Nanobody designs against a bacterial putative pre-16S rRNA nuclease

Target, a putative pre-16S rRNA nuclease: MRRLGIDFGDKRIGIAISDPTGLIATGIAMIGKGETFEPDIREIKRLIKKYDGVAEIVVGMPKTLAGKTGPQAEKVMAFIEALKNEFKLNIVAWDERLTTAEAERGLIEAGLSREKRKRVIDQSAAAVILQSYLDRKRKP

Starting nanobody, numbered sequentially rather than by an antibody scheme: QLQLVESGGGLVQAGGSLRLSCTASGSSIVMGWFRQGPGKEREFVAVITIFFGTTYYVDSVKGRFTISRDNAKNTLYLQMNSLKSEDTAVYYCAAMPLGNFKQFYWGKGTRVTVSS

The two are predicted to dock like this:
């Protein structure tokens, strides 16, 4: 069964989807944020329907290394509640600290500028988050 | 395991063209070309994002080099036009795997020599 991954960023929402067997994530969309969650959720509904449904929605949860929530985490939690009100699906908050930090470290070692690293990470984050979740679920 | 096999390097006259190829085995989030000129550190040349196909170039090659990818063959290309002597370098294909995104994996490199 397919799963959906979401990166709820500052200006854009990244969307990824798995294959039907739930093994490999693919980035499928970058949504420009609306003033409210309703347009964003409407587009997510359209994407889920396009892929004939999903079993779960996985949302990246930004945390500090101390585990504290900040202003961005509060926005993500509000978005998760909006998703729960709209969908009768399991909504999983997934800690993204290690997955995005690891990707950025690799880009730094390759010598990409900060601007290019940010663009690569923004476009990849939803797929990285979803893949991390799928990999952990696959390894009992 | 991600495997990268490069081809297309060689000797070319200034103003000429070359096309580099790199075949990858596996899924990536980003692929690109990097180069190391004589006595220089390795530098970024071009990258392409796998999911959306967005390209980024170092300023010195903009308008002359084009990165592209054949999704069906999982093959990365670098079309190099209007070559200059400063483009002389070993060119490395690189990719960051989707399932192991901690680092780039690198090809062995292919030499490009631009004579005046």
């Amino acid at each position: 069964m397919r799963r959906l991954g979401i990166d709820f960023g500052d200006k854009r929402i990244g969307i990824a989807i798995s294959d039907p067997t739930g093994l490999i994530a693919t980035g499928i969309a970058m949504i420009g944020k609306g003033e409210t969650f309703e347009p964003d959720i409407r587009e997510i509904k359209r994407l889920i329907k396009k892929y004939d449904g999903v079993a779960e929605i996985v949302v990246g949860m930004p945390k500090t290394l101390a585990g504290k929530t900040g202003p961005q985490a509060e926005k993500v939690m509000a978005f998760i509640e909006a998703l729960k009100n709209e969908f009768k699906l399991n909504i999983v908050a997934w800690d993204e600290r290690l997955t995005t930090a690891e990707a950025e470290r690799g880009l730094i070692e390759a010598g990409l500028s900060r601007e290019k690293r940010k663009r690569v990470i923004d476009q990849s984050a939803a797929a990285v988050i979803l893949q991390s979740y799928l990999d952990r679920k696959r390894k009992p | 395991q991600l495997q990268l096999v490069e081809s297309g390097g060689g000797l070319v006259q200034a103003g000429g063209s070359l096309r580099l190829s790199c075949t990858a085995s596996g899924s990536s989030i980003v692929m690109g070309w990097f180069r190391q000129g004589p006595g220089k550190e390795r530098e970024f040349v071009a990258v392409i994002t796998i999911f959306f196909g967005t390209t980024y170039y170092v300023d010195s090659v903009k308008g002359r080099f084009t990165i592209s990818r054949d999704n069906a063959k999982n093959t990365l290309y670098l079309q190099m036009n209007s070559l200059k002597s400063e483009d002389t370098a070993v060119y490395y294909c690189a990719a960051m795997p989707l399932g192991n995104f901690k680092q780039f994996y690198w090809g062995k490199g292919t030499r490009v020599t631009v004579s005046s």

All structures and binding effects described here are computed predictions, not measurements.

1. What does T49A do to the starting nanobody, our initial parent sequence? Predicted binding is about the same, and the edit is not kept. Binder Thr49 rests against target Val120 and Gln123 and hydrogen-bonds to the latter. Alanine only grazes them, while binder Val47 gains contact with target Leu112. The hydrogen bond appears dispensable.

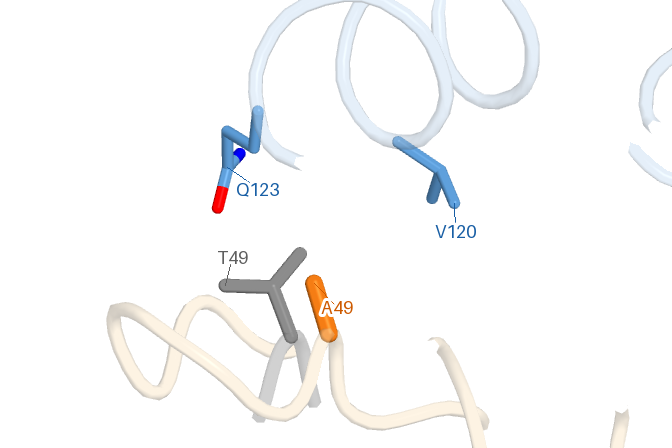
T49A beside target Val120 and Gln123, with the old side chain gray, the new one orange and target residues blue. Throughout, dashed lines are the polar contacts of just the one model drawn; some don't hold up in repeat predictions, and the text doesn't count them.

2. How does F51L fare? This design is predicted to bind far worse. Binder Phe51 lies against target Thr26, Gly27 and Ala127, where a strand meets a helix. The leucine design cannot be placed reliably, so its contacts are unknown, but a flat ring may suit the exposed backbone at Gly27.

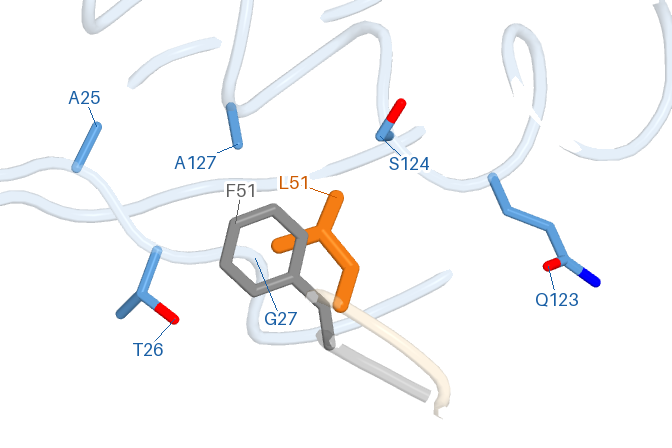
F51L with target Thr26, Gly27 and Ala127.

3. What about F51T at the same position? It is predicted to bind worse, and it has no dependable pose. Threonine probably cannot cover the ring's patch either. Yet it costs less than the larger, more hydrophobic leucine, a difference the contacts do not explain.

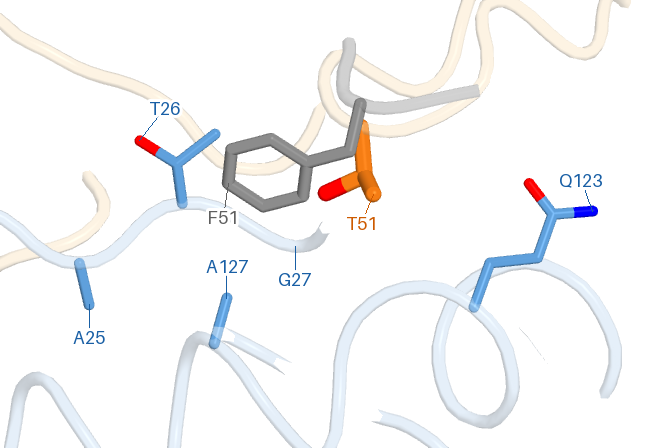
F51T near target Thr26, Gly27 and Ala127.

4. What follows from F104L? The edit is predicted to destabilize the complex greatly. Binder Phe104 sits against target Leu107 and Ala110, a nonpolar stretch of helix. The new design's placement is uncertain, but since leucine is also hydrophobic, the ring's reach or shape probably matters.

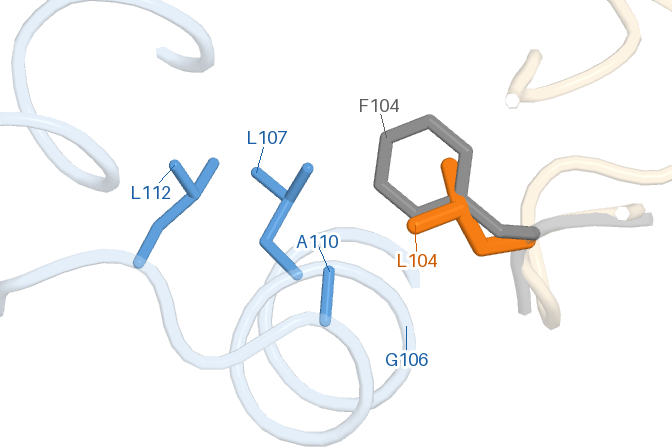
F104L with target Leu107 and Ala110.

5. How does V30A compare with the parent sequence? It is predicted to bind far worse. Binder Val30 meets target Val120 in a hydrophobic contact. No reliable pose emerges with alanine, which may be too short to fill that space.

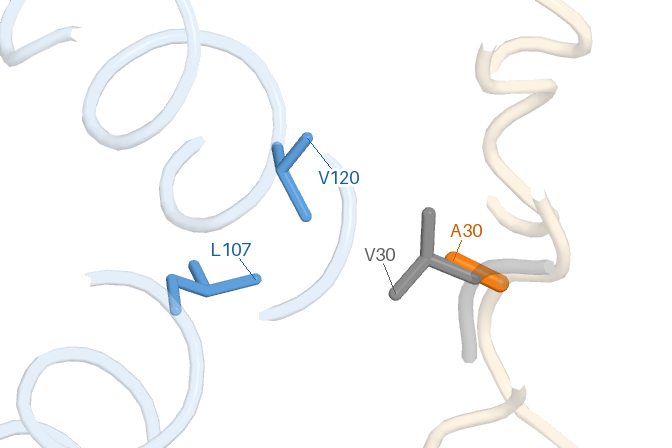
V30A laid onto the parent's pose, with target Leu107 and Val120.

6. What is the effect of F52T? A large destabilization is predicted. Binder Phe52 spans the target strand from Gly27 through Met30 and also touches Gln123. The threonine design has no trustworthy pose, and a small polar side chain seems unlikely to cover so broad a surface.

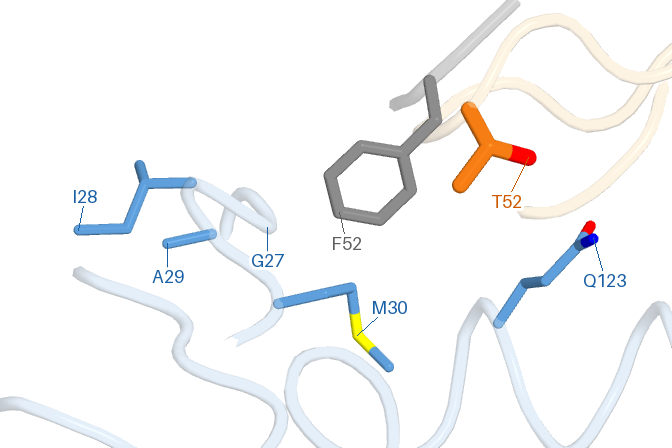
F52T beside target Gly27 through Met30 and Gln123.

7. What happens with I29L+F52G? The pair is predicted to bind far worse. In the parent sequence, Ile29 touches target Ser124 and Phe52 covers the strand; the new arrangement is unresolved. Losing the ring is a plausible cause, given design 6, but the two edits cannot be separated here.

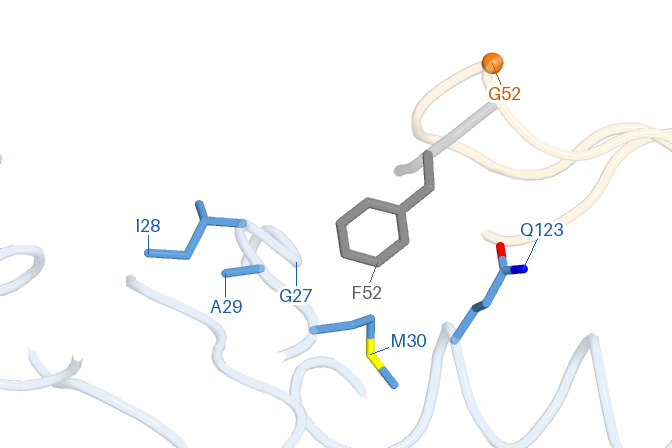
F52G laid onto the parent's pose, with target Gly27 through Met30 and Gln123.

8. With the starting nanobody still the parent sequence, what does G99R do? The design is predicted to bind far better and becomes the parent sequence. Binder Gly99 scarcely reaches target Asp135. Arginine forms a salt bridge with it, lies against target Gln131 and hydrogen-bonds to the backbone of target Leu23. These gains apparently outweigh any repulsion from nearby target Arg138.

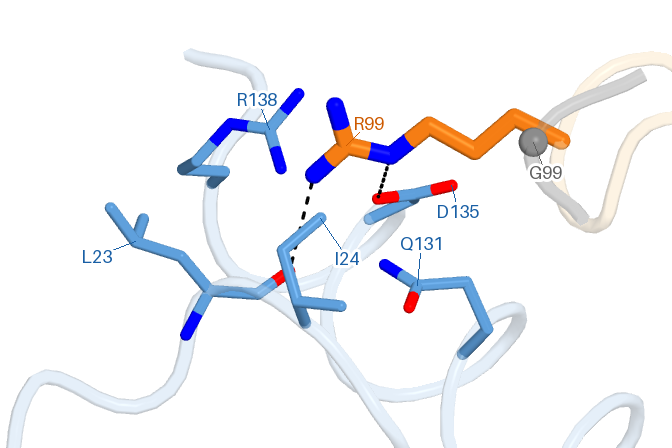
G99R among target Leu23, Gln131, Asp135 and Arg138.

9. How does I50V+Y56Q fare? It is predicted to stabilize the complex, and both edits are carried forward. Binder position 50 has no lasting target contact before or after. Gln56 keeps tyrosine's packing against target Lys116 and Arg119 and adds a hydrogen bond to the Lys116 backbone. Binder Thr54 also gains contact with Arg119, while Thr49 stops packing against target Gln123. The new bond may help, but neither edit is tested alone.

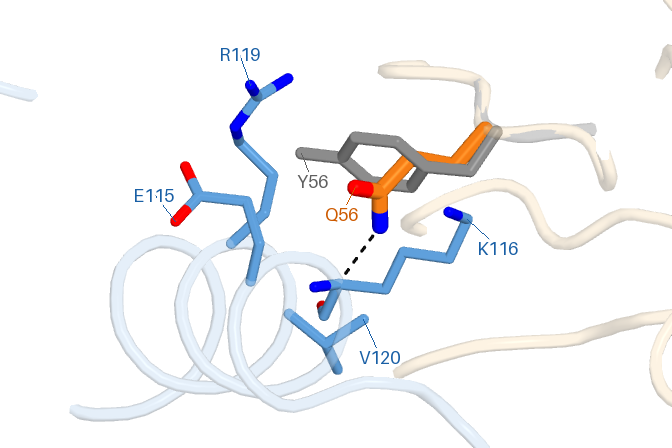
Y56Q with target Lys116 and Arg119.

10. What comes of V30I+K102F? This design is predicted to bind worse and is set aside. Binder Ile30 still meets target Val120. Lys102 only brushes target Glu102 and Gly106, whereas Phe102 presses against target Thr99, Glu102, Ala103 and Val128. However, binder Phe101 loses Ala103 and Val128, and Gln56 loses its backbone hydrogen bond. The adjacent rings may compete for one patch, though V30I could share the blame.

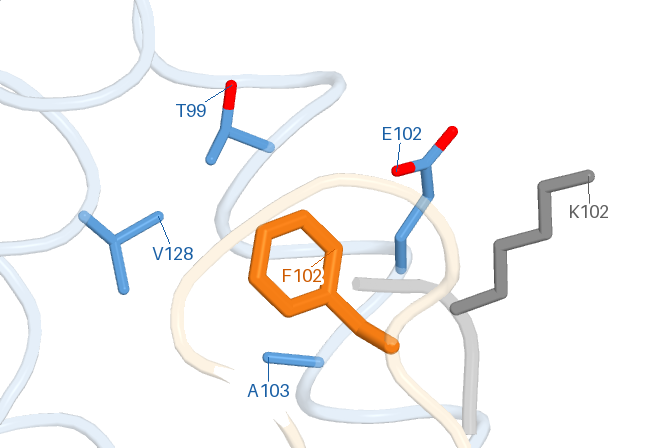
K102F with target Thr99, Glu102, Ala103 and Val128.

11. Where does F52I rank? Below the parent sequence: it is predicted to bind worse. Isoleucine retains target Ala29, Met30 and Gln123 but gives up Gly27 and Ile28. Binder Ile29 also loses target Val128, although Thr49 regains its packing against Gln123. A branched hydrophobic side chain seems to replace the ring only in part.

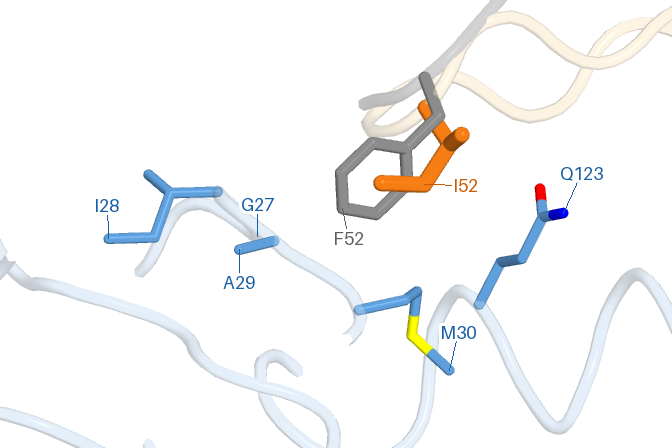
F52I beside target Gly27 through Met30 and Gln123.

12. What does R99F change? It is predicted to destabilize the complex greatly, so arginine stays. Phenylalanine still touches target Gln131 but cannot form the salt bridge with Asp135, and binder Leu98 loses target Val128. Together with design 8, this suggests that position 99 needs charge pairing more than bulk.

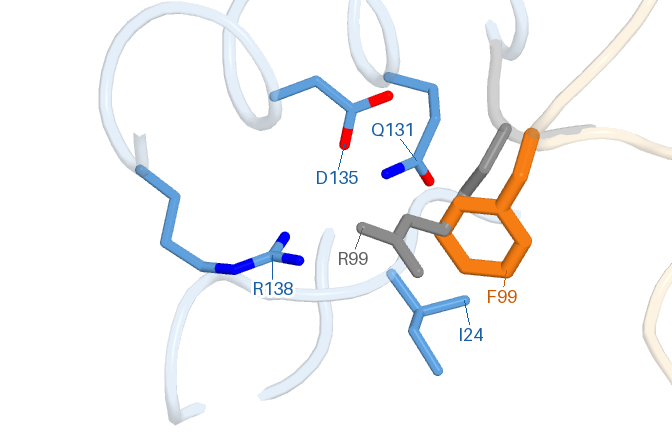
R99F near target Gln131, Asp135 and Arg138.

13. How does F51L behave in the present parent sequence? Again it is predicted to bind far worse. This time its contacts can be read: leucine keeps target Gly27 but loses Thr26 and Ala127. Binder Ile29 and Thr54 also lose target Val128 and Arg119, respectively. This supports the idea that the ring bridges strand and helix.

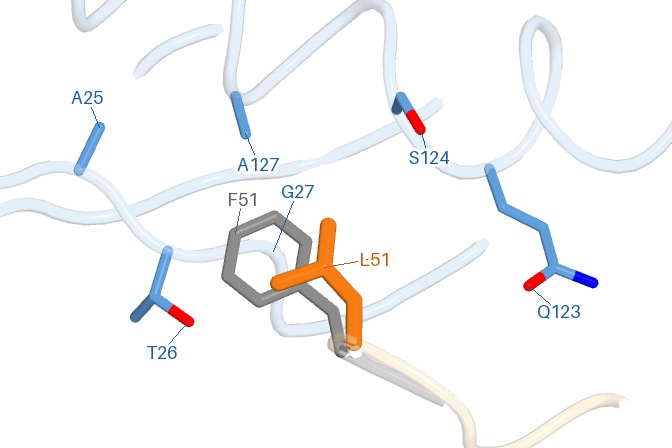
F51L with target Thr26, Gly27 and Ala127.

14. What is the result of F101Y? Predicted binding is essentially unchanged, and the parent sequence stands. Both rings contact target Thr99, Glu102, Ala103 and Val128. Tyrosine adds a hydrogen bond to Glu102, and binder Thr49 regains packing against target Gln123. The new bond may merely repay the cost of taking polar groups out of water.

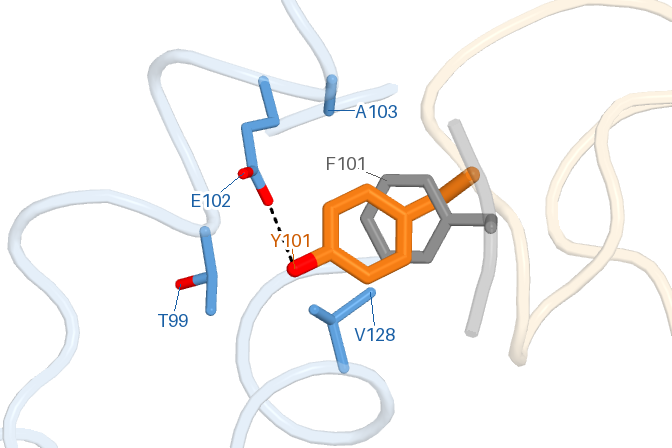
F101Y among target Thr99, Glu102, Ala103 and Val128.

15. How does I29V compare? It is predicted to bind better and becomes the parent sequence. Valine keeps target Ser124 but loses Val128. Binder Phe101 gains target Val120 and Ile121, and binder Thr49 packs against Gln123 again, while binder Trp106 loses target Ala110. The benefit may be indirect, with the smaller side chain letting its neighbors settle.

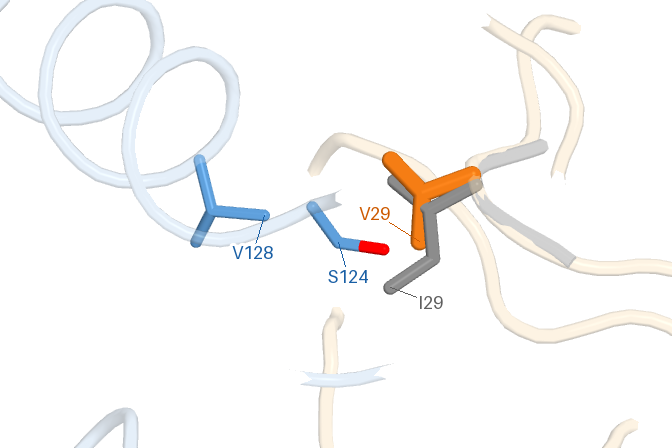
I29V with target Ser124 and Val128.

16. What does K102G do? The edit is predicted to destabilize the complex and is dropped. Binder Lys102 lies against target Glu102, whereas glycine only skims Glu102, Ala103 and Gly106. Binder Met96 loses Gly106, and Phe101 loses target Val120. Glycine may both remove packing and loosen the binder's loop.

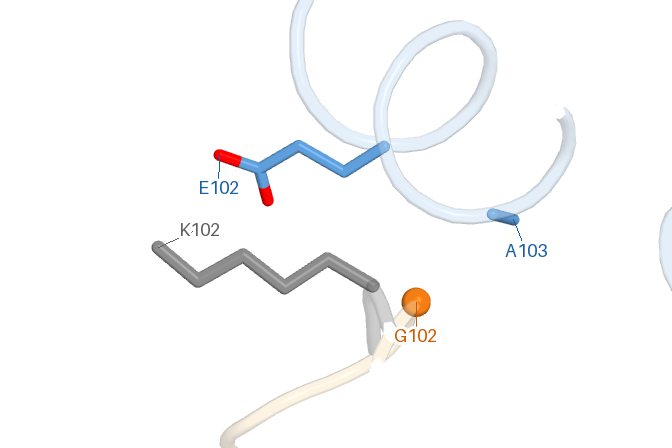
K102G beside target Glu102 and Ala103.

17. What follows from V47G+T49S? The design is predicted to bind far worse, and neither edit is kept. Binder Val47 touches target Leu112, and Thr49 meets target Val120 and Gln123; the edited nanobody cannot be positioned with confidence. The tolerance of T49A casts suspicion on V47G, but no design isolates it.

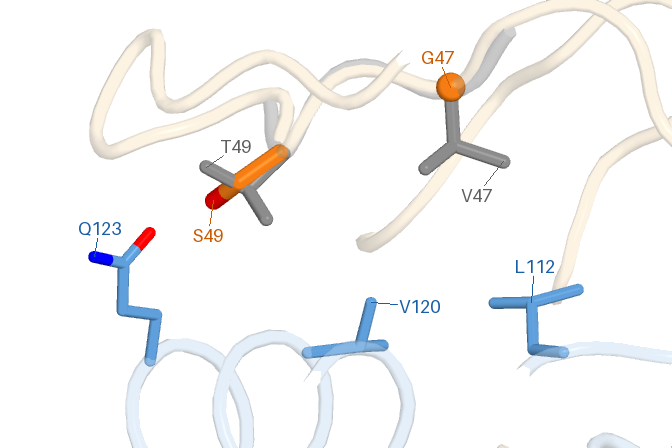
V47G+T49S laid onto the parent's pose, with target Leu112, Val120 and Gln123.

18. How does L98Q fare? It is predicted to bind about as well as the parent sequence, which is retained. Binder Leu98 contacts target Ile24, Ala127, Val128 and Gln131. Glutamine packs only against Gln131 but hydrogen-bonds to it and to the backbone of target Ala25, while binder Phe101 loses target Val120. Polar gains seem to balance the lost packing.

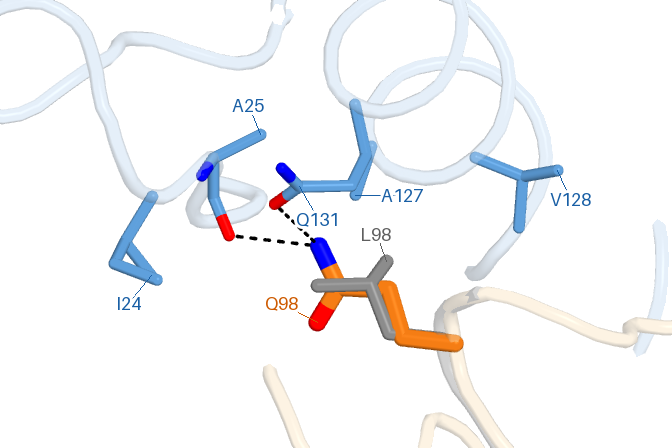
L98Q among target Ile24, Ala25, Ala127, Val128 and Gln131.

The best of the series is design 15, which carries I29V+I50V+Y56Q+G99R and is predicted to bind far better than the starting nanobody.

Its sequence: QLQLVESGGGLVQAGGSLRLSCTASGSSVVMGWFRQGPGKEREFVAVITVFFGTTQYVDSVKGRFTISRDNAKNTLYLQMNSLKSEDTAVYYCAAMPLRNFKQFYWGKGTRVTVSS

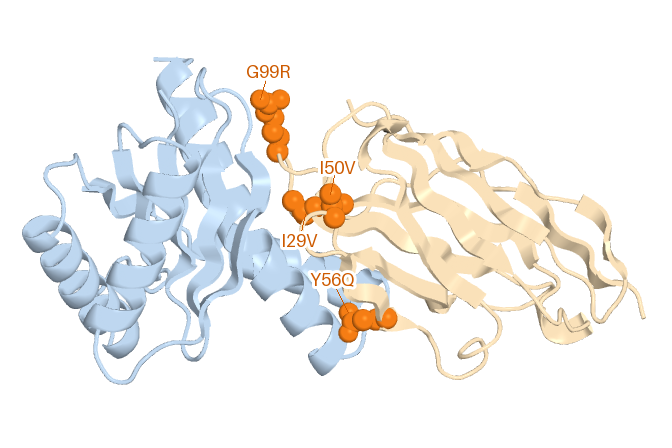
The whole final complex, with the target pale blue, the binder pale orange and side chains that differ from the start as orange spheres.

Against this target, the predictions favor aromatic packing combined with a well-placed charge. Binder Phe51 and Phe52 cover the target's Thr26 to Met30 strand and the adjoining helix, Phe104 covers target Leu107 and Ala110, and Arg99 pairs with target Asp135. Around these, the favored binder has valine at 29 and 30, lysine at 102 and either phenylalanine or tyrosine at 101. Val50 and Gln56 are supported only as a pair, while position 49 tolerates alanine and 98 tolerates glutamine.

The predictions argue against replacing the rings at binder positions 51, 52 and 104 with smaller side chains, trimming Val30, removing the charge at 99 or putting glycine at 102. Glycine at 47 and phenylalanine at 102 are suspect, though seen only alongside other edits. An added hydrogen bond does not by itself ensure better predicted binding.